# An antibody Fv on the loops and helices of SirA

The surface covered by this antibody Fv lay across two helices and the loops leading into them on the response regulator SirA of Gammaproteobacteria. One stretch was rich in methionine and proline, while the other mixed small side chains with charged ones.

Target sequence: MPTFDKELDTSGLNCPMPVMKTKKMLQSLEAGQVLHLLATDVGTKSDIPALVNKTGDQIVETSEEGGKFHFYIRKAS

Starting heavy and light chains: VH: QVQLVQSGAEVKKPGASVKVSCKAFGYSIIDDYIHWVRQAPGQGLEWVGWIEAVNGYTNYAQKFQGRVTMTRDTSISTAYMELSRLRSDDTAVYYCARQYWTTHYFDIWGQGTMVTVSS VL: DIQMTQSPSSVSASVGDRVTIACRASESVEEAVNWYQQRPGKAPQLLIYAADNLYSGVPSRFSGSGSGTDFTLTINSLQPEDFATYYCQQYYYSPTTFGGGTKLEIK

Here is the predicted structure of the unmutated complex.
């Protein structure tokens, strides 16, 4: 597991709630901080990368484990 | 003007299948979740599931798992719902509804497709 | 699944009346509630999103409020076209769920 500064667990939440909460959390992070996002909605597999591309931040790792999708997102400067 | 237009009413016998189409006019569905919601006569709204048009991922309500298949053809901006092994309690109006992927509401609805299942 | 309980199931009112419809979630859904209007024989139409935001083009006599578990839709000064069935929807948890509906009838 990569190290992270903040964690956001959106397990059980319906789209677009994971995207909305992730956007808010990313706005609150300082440059270089890493967010660990957990999600269970399969829509996040396309929606989180799309969001991150729009915000200019960077997905540094993804994985699927224990029925959850994991995203590690670094806040850009 | 944007709208969703559904295929016409269907009458089926128990055990058959039905496939309902939902075509977008005036825009492309590529950035949408297309939801299916049904309404039995005199009853409320029941969510059936969604399909994400860009990738074809689906999410179905548990009671329809194994009986429903949602597909789409983005080249003609059309989503489909197929329900198999029909029973009389599947008699309902079936609506498609659009959710833009960054929103949280169904802002465009099809006119509905009545599916009647009778012996 | 989250149960959305609407009350009343029906209400009779006159043109010009003020009507309030309640919706209660079985657990907190924050502000993740929408309201839809369904006129007889028509598809539902969005009125209110995220508990209290009026959707574009919806008359200002409609308003929503609430958070957590308790939500209300208010219609001020009813018009003839407002006689319809109203549904709340929570979208916080999967699966999304609707209330049972409140039928608004002319007195």
């Amino acid at each position: 597991m990569p190290t992270f500064d903040k964690e956001l667990d959106t397990s059980g939440l319906n789209c677009p709630m994971p995207v909305m909460k992730t956007k808010k959390m990313l706005q609150s992070l300082e440059a270089g901080q890493v967010l660990h996002l957990l999600a269970t909605d399969v829509g996040t597999k396309s929606d989180i990368p799309a969001l991150v591309n729009k915000t200019g931040d960077q997905i540094v790792e993804t994985s699927e484990e224990g029925g959850k999708f994991h995203f590690y997102i670094r806040k850009a400067s | 003007q944007v709208q969703l237009v559904q295929s016409g009413a269907e009458v089926k016998k128990p055990g058959a299948s039905v496939k309902v189409s939902c075509k977008a006019f005036g825009y492309s569905i590529i950035d949408d979740y297309i939801h299916w919601v049904r309404q039995a006569p005199g009853q409320g709204l029941e969510w059936v599931g969604w399909i994400e048009a860009v990738n074809g991922y689906t999410n179905y309500a548990q009671k329809f798992q194994g009986r429903v298949t949602m597909t789409r053809d983005t080249s003609i901006s059309t989503a489909y719902m197929e329900l198999s092994r029909l029973r009389s309690d599947d008699t309902a109006v079936y609506y498609c509804a659009r959710q833009y992927w960054t929103t949280h509401y169904f802002d465009i609805w099809g006119q509905g497709t009545m599916v009647t299942v009778s012996s | 699944d989250i149960q959305m309980t609407q009350s009343p199931s029906s209400v009779s009112a006159s043109v010009g009346d003020r009507v309030t419809i309640a919706c209660r979630a079985s657990e907190s859904v924050e502000e993740a509630v929408n309201w839809y209007q369904q006129r007889p024989g028509k598809a539902p139409q969005l009125l209110i999103y995220a508990a209290d935001n009026l959707y574009s083009g919806v008359p200002s006599r409609f308003s929503g409020s609430g958070s957590g578990t308790d939500f209300t839709l208010t219609i001020n000064s009813l018009q003839p076209e407002d006689f319809a069935t109203y549904y709340c929807q929570q979208y916080y948890y999967s699966p999304t769920t609707f209330g049972g509906g409140t039928k608004l009838e002319i007195k």

All structures and outcomes were computed rather than measured, so every effect on binding is a prediction. Binder residues are marked heavy or light, and numbering is sequential along each chain instead of following an antibody scheme. Each design made one replacement in the template, the best design up to that point, and was compared with it.

## The light CDR3 beside target N14

The first design was light S94→T. The serine lay against target N14 and formed a backbone-to-backbone hydrogen bond with target G12. Once threonine was introduced, the predicted interaction persisted essentially unaltered, and the template kept serine. Threonine preserved those contacts and added a hydrogen bond to target N14, which may only have repaid the cost of displacing water.

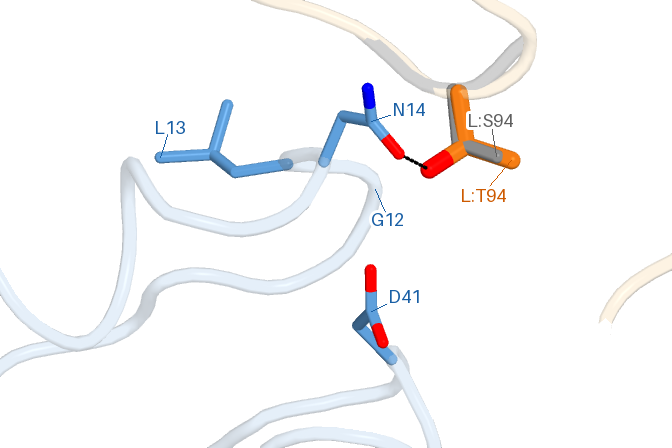
Light S94→T beside target G12, L13, N14 and D41, with the old side chain in gray, the new one in orange and target residues in blue. Each close-up shows one of several predicted models, with close polar atoms joined by dashes; the discussion ignores those that don't recur across predictions.

Light S94→N replaced the same serine next to target G12 and N14. With asparagine, the binder was predicted to hold the target less firmly, so serine stayed. The new residue could not be placed reliably, leaving no contacts to explain the result. The site may suit a compact hydroxyl side chain better than a longer amide.

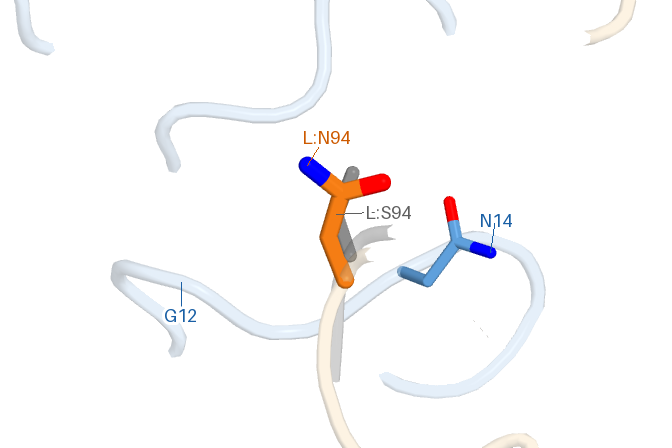
Light S94→N with target G12 and N14.

## The heavy CDR2 at target S46

Heavy N55→A removed an amide that hydrogen-bonded to target S46. Assessed against the target, this design showed a large gain in predicted affinity and became the template. Alanine only grazed target S46, so new contacts did not account for the gain. Possibly the asparagine had cost more in lost hydration or loop strain than its hydrogen bond returned.

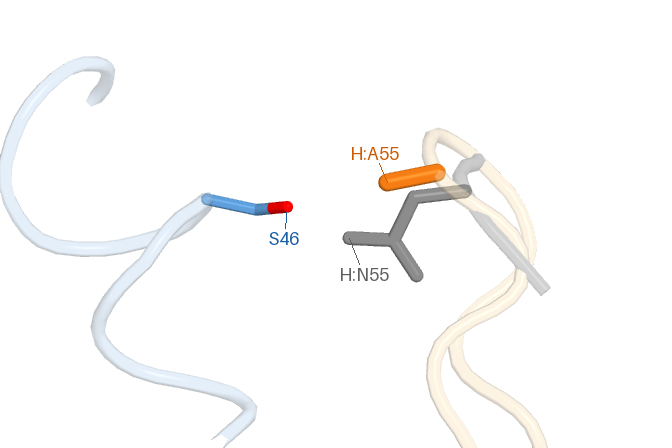
Heavy N55→A with target S46.

## Around target N14, C15 and P16

Light T96→D put a carboxylate in place of a threonine that just brushed target N14. Once it was introduced, the modelled interaction weakened, and threonine was retained. Aspartate did form a hydrogen bond to target N14, but a neutral partner probably offered too little compensation for drawing a charge out of water.

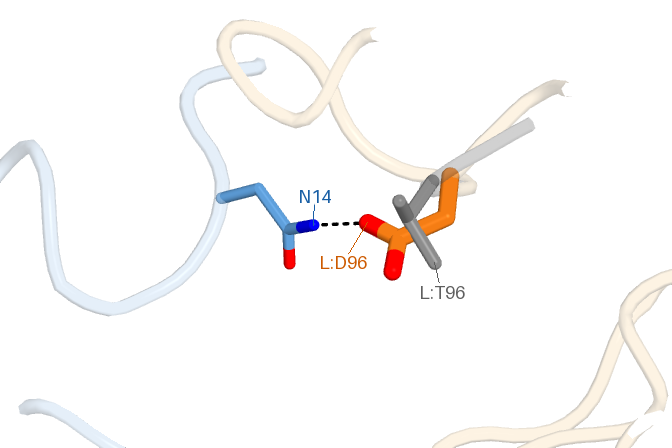
Light T96→D with target N14.

Heavy T103→W enlarged a CDR3 residue that made glancing contact with target P16. With tryptophan, the binder was expected to hold the target about as firmly, and the template was unchanged. The indole engaged target P16 no more than threonine had, suggesting that its bulk lay outside the interface.

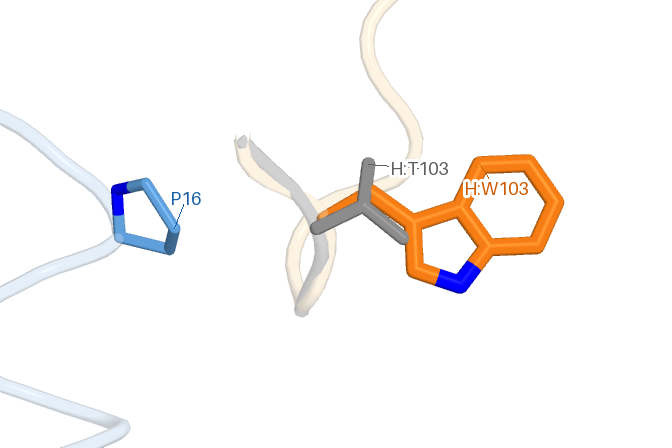
Heavy T103→W with target P16.

Heavy Q99→N shortened a CDR3 side chain at the fringe of target C15 and P16. The design showed no appreciable change in computed affinity and was set aside. Asparagine had no lasting contact with the target, so the glutamine's light touch had probably contributed little.

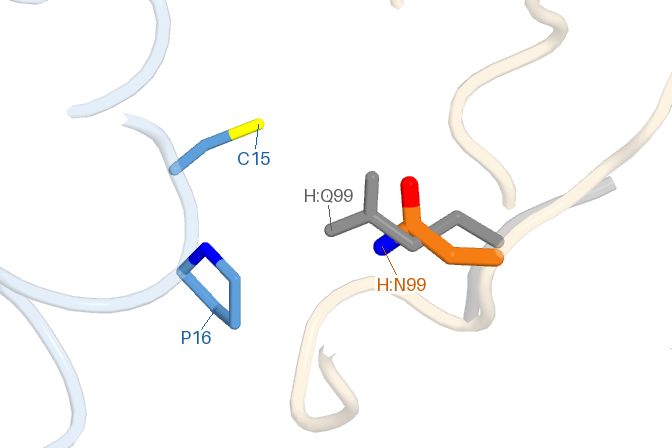
Heavy Q99→N with target C15 and P16.

Heavy Y33→P replaced a CDR1 tyrosine that rested against target C15, G43 and D47 and hydrogen-bonded to that aspartate. Once proline was introduced, the predicted interaction weakened greatly, and the template kept tyrosine.

Proline made no steady contact, and heavy W101 lost its packing against target A50. New contacts appeared elsewhere but did not compensate: heavy W50 met target G43, light Y91 met target P16, and heavy H104 hydrogen-bonded to the backbone of target C15. The tyrosine likely mattered because it both filled space and offered a hydroxyl to a carboxylate, although proline may also have distorted the backbone.

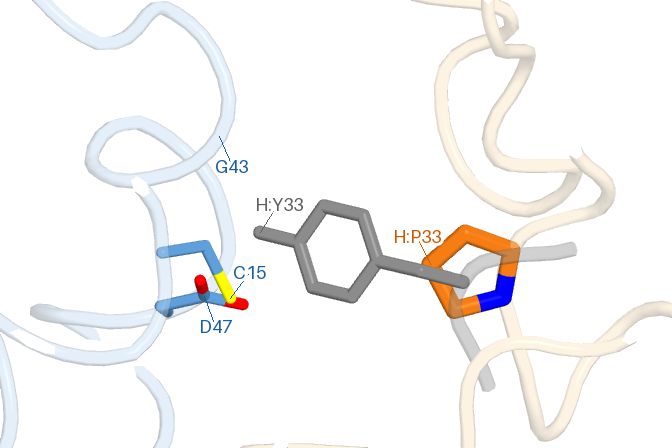
Heavy Y33→P with target C15, G43 and D47.

Heavy W50→Y exchanged the CDR2 aromatic that leaned on target V42. With tyrosine, the modelled binder held the target about as firmly, and tryptophan remained. Tyrosine touched target C15 and V42 and hydrogen-bonded to target D41 and the backbone of target G43. These polar gains may have been offset by desolvation and the smaller ring.

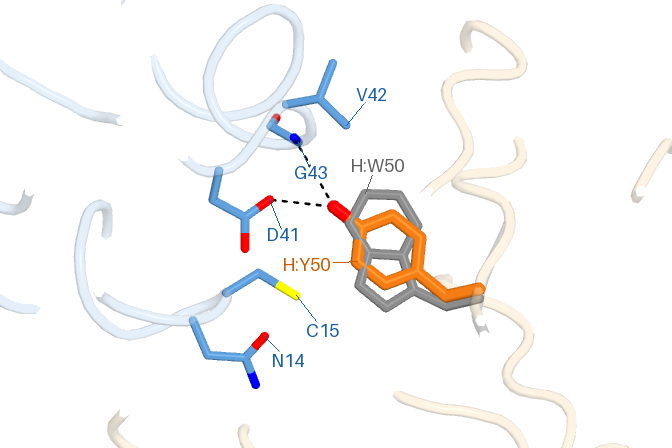
Heavy W50→Y with target N14, C15, D41, V42 and G43.

Light T96→R brought a positive charge to the position where threonine skimmed target N14. The result was a loss in predicted affinity, and the replacement was dropped. Arginine hydrogen-bonded to the backbone of target C15, but the backbone bond between light S94 and target G12 disappeared. Since both charges fared worse despite new hydrogen bonds, this position seemed to prefer a small, neutral residue.

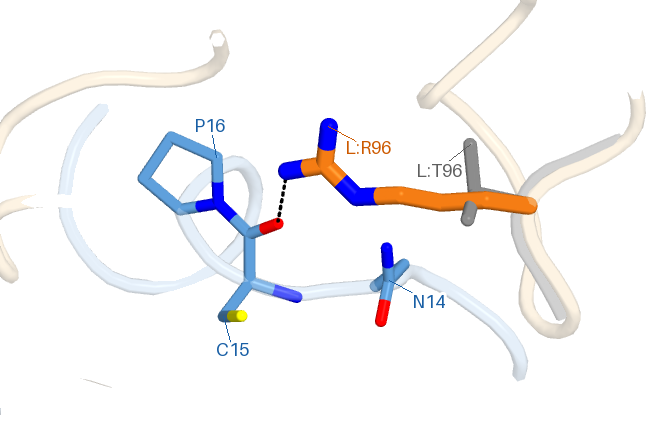
Light T96→R with target N14, C15 and P16.

## The light CDR3 over target L13

Light Y93→W enlarged a ring that lay on target L13. Once tryptophan was introduced, the predicted interaction strengthened, and it joined heavy A55 in the template. The indole covered target G12 as well as L13. Glycine leaves its backbone accessible, and a broad, flat ring probably made better use of that surface.

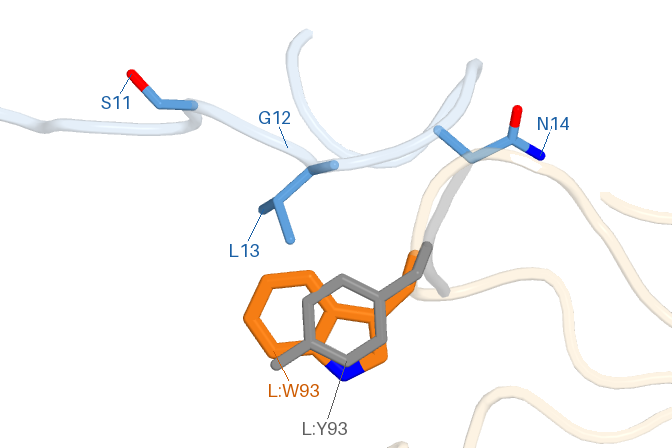
Light Y93→W with target S11, G12, L13 and N14.

## The heavy CDR2 facing target D47

Heavy E52→R reversed the charge of a glutamate that hydrogen-bonded to target S46 and sat near the likewise negative target D47. With arginine, the binder was predicted to hold the target more firmly, and the replacement was carried forward.

Arginine formed a salt bridge with target D47. Nearby, heavy Y57 gained packing against target S46, and heavy W101 against target L51 and K54. Turning repulsion into attraction was the likely cause, perhaps helped by closer seating of these aromatics on the helix.

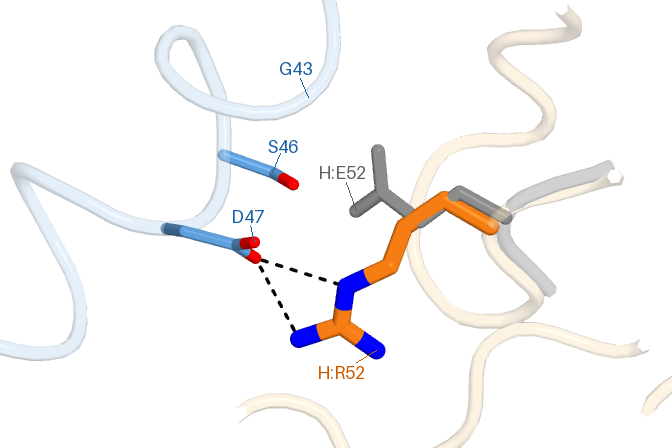
Heavy E52→R with target G43, S46 and D47.

## Target P16 and the methionine-rich helix

Light Y92→M replaced a ring that spanned target L13, M17 and K21, at a position whose backbone hydrogen-bonded to that of target N14. Computed affinity showed no real change, and tyrosine stayed. Methionine kept the backbone bond and the contacts with target L13 and M17, though it lost target K21 and heavy W101 lost target L51. The retained contacts were apparently the more important ones.

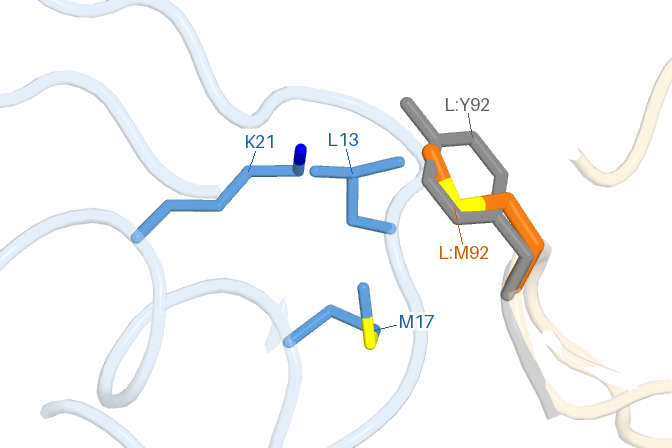
Light Y92→M with target L13, M17 and K21.

Heavy H104→G removed a CDR3 side chain that pressed against target P16 and M20. Once glycine was introduced, the modelled interaction strengthened, and this design became the template. Glycine scarcely reached target P16, but light Y91 now settled against that proline. Removing the histidine may have made room for a better partner, since tyrosine rings often stack well on proline.

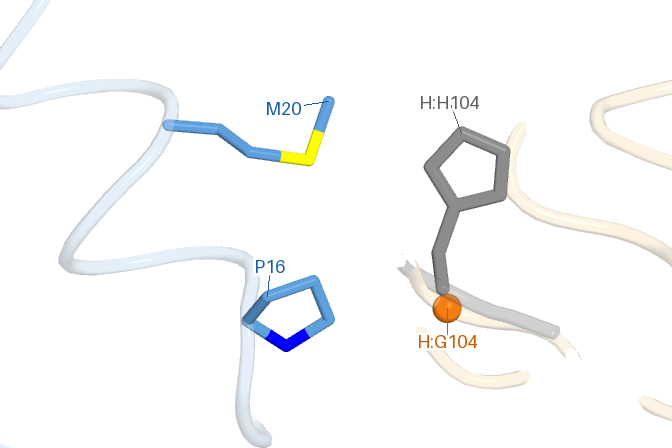
Heavy H104→G with target P16 and M20.

Heavy T103→Y altered the neighbouring threonine, still only in passing contact with target P16. With tyrosine, the binder was expected to hold the target about as firmly, so threonine was kept. Like tryptophan before it, tyrosine merely grazed the proline, again suggesting that a ring here had little to rest on.

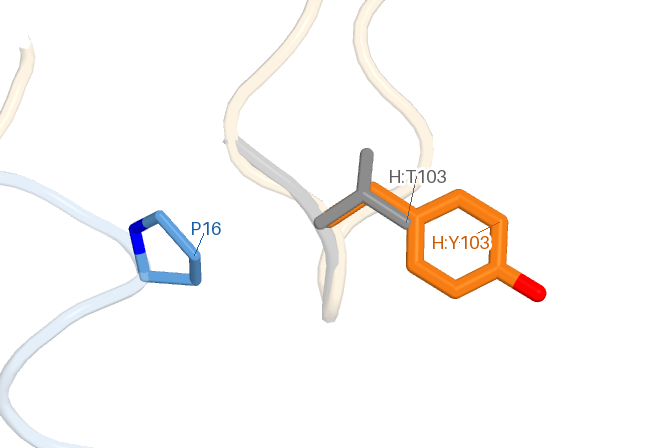
Heavy T103→Y with target P16.

## The light CDR2

Light Y55→Q replaced a tyrosine that had no persistent contact with the target. Predicted affinity was essentially the same, and the template stood. Glutamine made no steady contact either, so the position was probably too remote to matter.

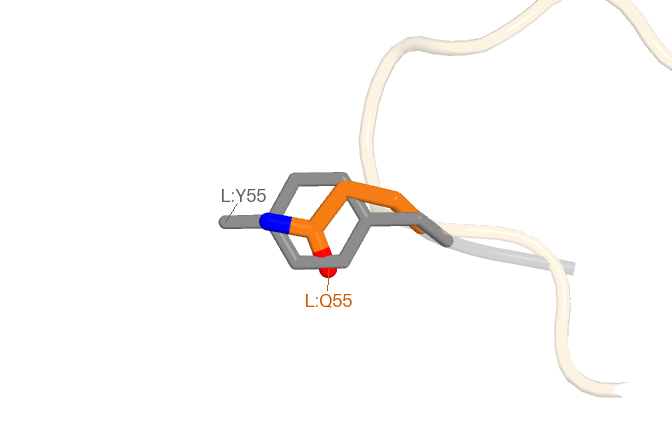
Light Y55→Q, with no target residue near enough to be drawn.

## Aromatic residues along the target helices

Heavy W101→R replaced a CDR3 indole that bridged both helices, touching target V19, D47, A50, L51 and K54. Once arginine was introduced, the predicted interaction weakened, and tryptophan was retained.

Arginine lost that packing and placed its positive charge near target K54. Heavy T102 picked up contacts with target P16 and V19, while heavy W50 traded target C15 for G43. Lost hydrophobic cover and charge repulsion probably both contributed, though this design could not separate them.

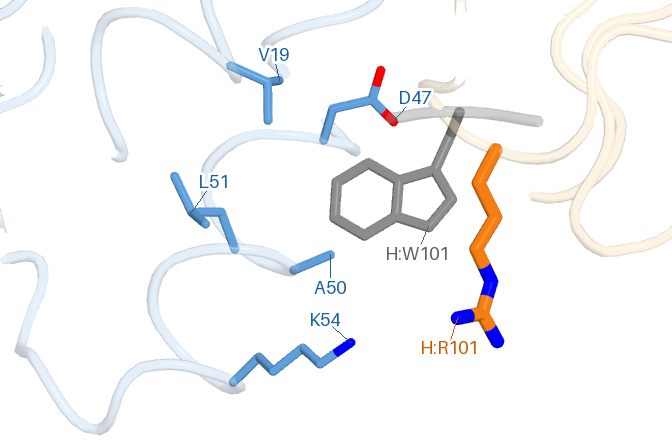
Heavy W101→R with target V19, D47, A50, L51 and K54.

Heavy Y57→Q changed a CDR2 ring lying along target V42, K45 and S46. With glutamine, the modelled binder held the target about as firmly, and the template kept tyrosine. Glutamine still touched target V42 and formed a hydrogen bond to target S46, which may have balanced the lost packing.

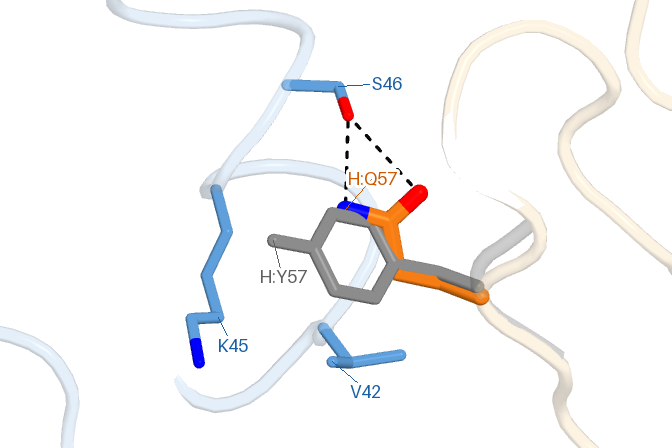
Heavy Y57→Q with target V42, K45 and S46.

Light Y92→F took the hydroxyl from the ring covering target L13, M17 and K21. This design showed no appreciable change in predicted affinity and was not adopted. Phenylalanine preserved that packing and the backbone bond to target N14. Together with the methionine result, this suggested that nonpolar bulk was sufficient here.

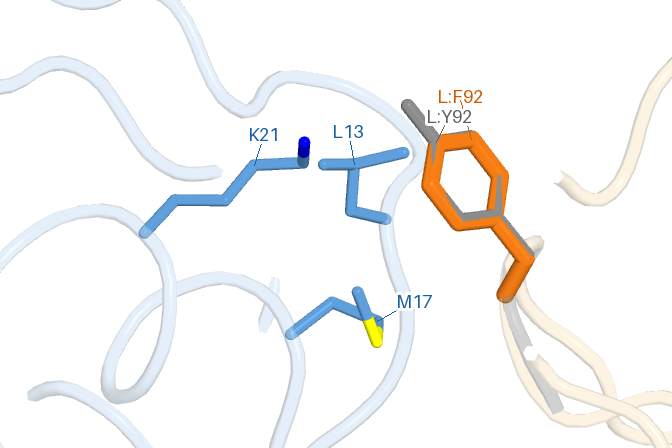
Light Y92→F with target L13, M17 and K21.

## The interface as a whole

The best design combined heavy E52→R, heavy N55→A, heavy H104→G and light Y93→W. It was predicted to bind far better than the starting design, and its interface was modelled with confidence.

Its heavy and light chains: VH: QVQLVQSGAEVKKPGASVKVSCKAFGYSIIDDYIHWVRQAPGQGLEWVGWIRAVAGYTNYAQKFQGRVTMTRDTSISTAYMELSRLRSDDTAVYYCARQYWTTGYFDIWGQGTMVTVSS VL: DIQMTQSPSSVSASVGDRVTIACRASESVEEAVNWYQQRPGKAPQLLIYAADNLYSGVPSRFSGSGSGTDFTLTINSLQPEDFATYYCQQYYWSPTTFGGGTKLEIK

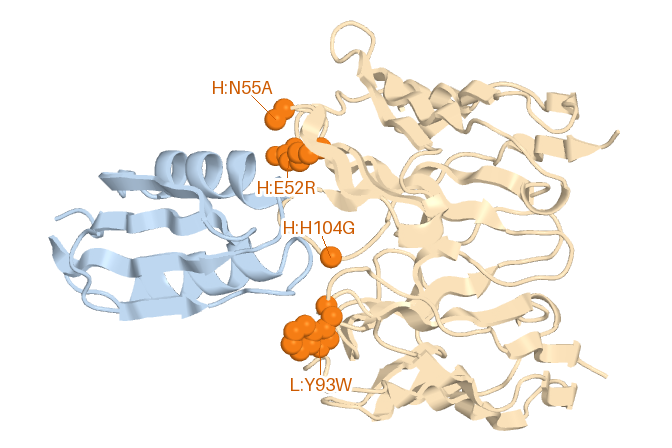
The whole final complex, with the target in pale blue, the binder in pale orange and the side chains that differ from the start as orange spheres.

On the heavy chain, the predictions favored a tyrosine at position 33 and an arginine at 52 to meet target D47, with a tryptophan at 101 across the largely nonpolar patch between the helices. They also favored very small residues at two sites, alanine at heavy 55 and glycine at heavy 104, even at the cost of direct contacts. Heavy 50 tolerated tyrosine and heavy 57 glutamine, while added bulk at heavy 103 brought nothing.

On the light chain, the favored arrangement paired the backbone at positions 92 and 94 with that of target N14 and G12. Around it stood a tyrosine at light 91 on target P16 and M17, a sizeable hydrophobic residue at light 92, a tryptophan at light 93, and serine or threonine at light 94. Light E30 formed a salt bridge with target K21, although neither it nor light Y91 was varied.

The predictions argued against proline at heavy 33, an acid at heavy 52, arginine at heavy 101, asparagine at light 94 and either charge at light 96. On this surface, an extra hydrogen bond was a poor guide to predicted affinity, which responded more to complementary charge and to aromatic rings with room to lie against the target.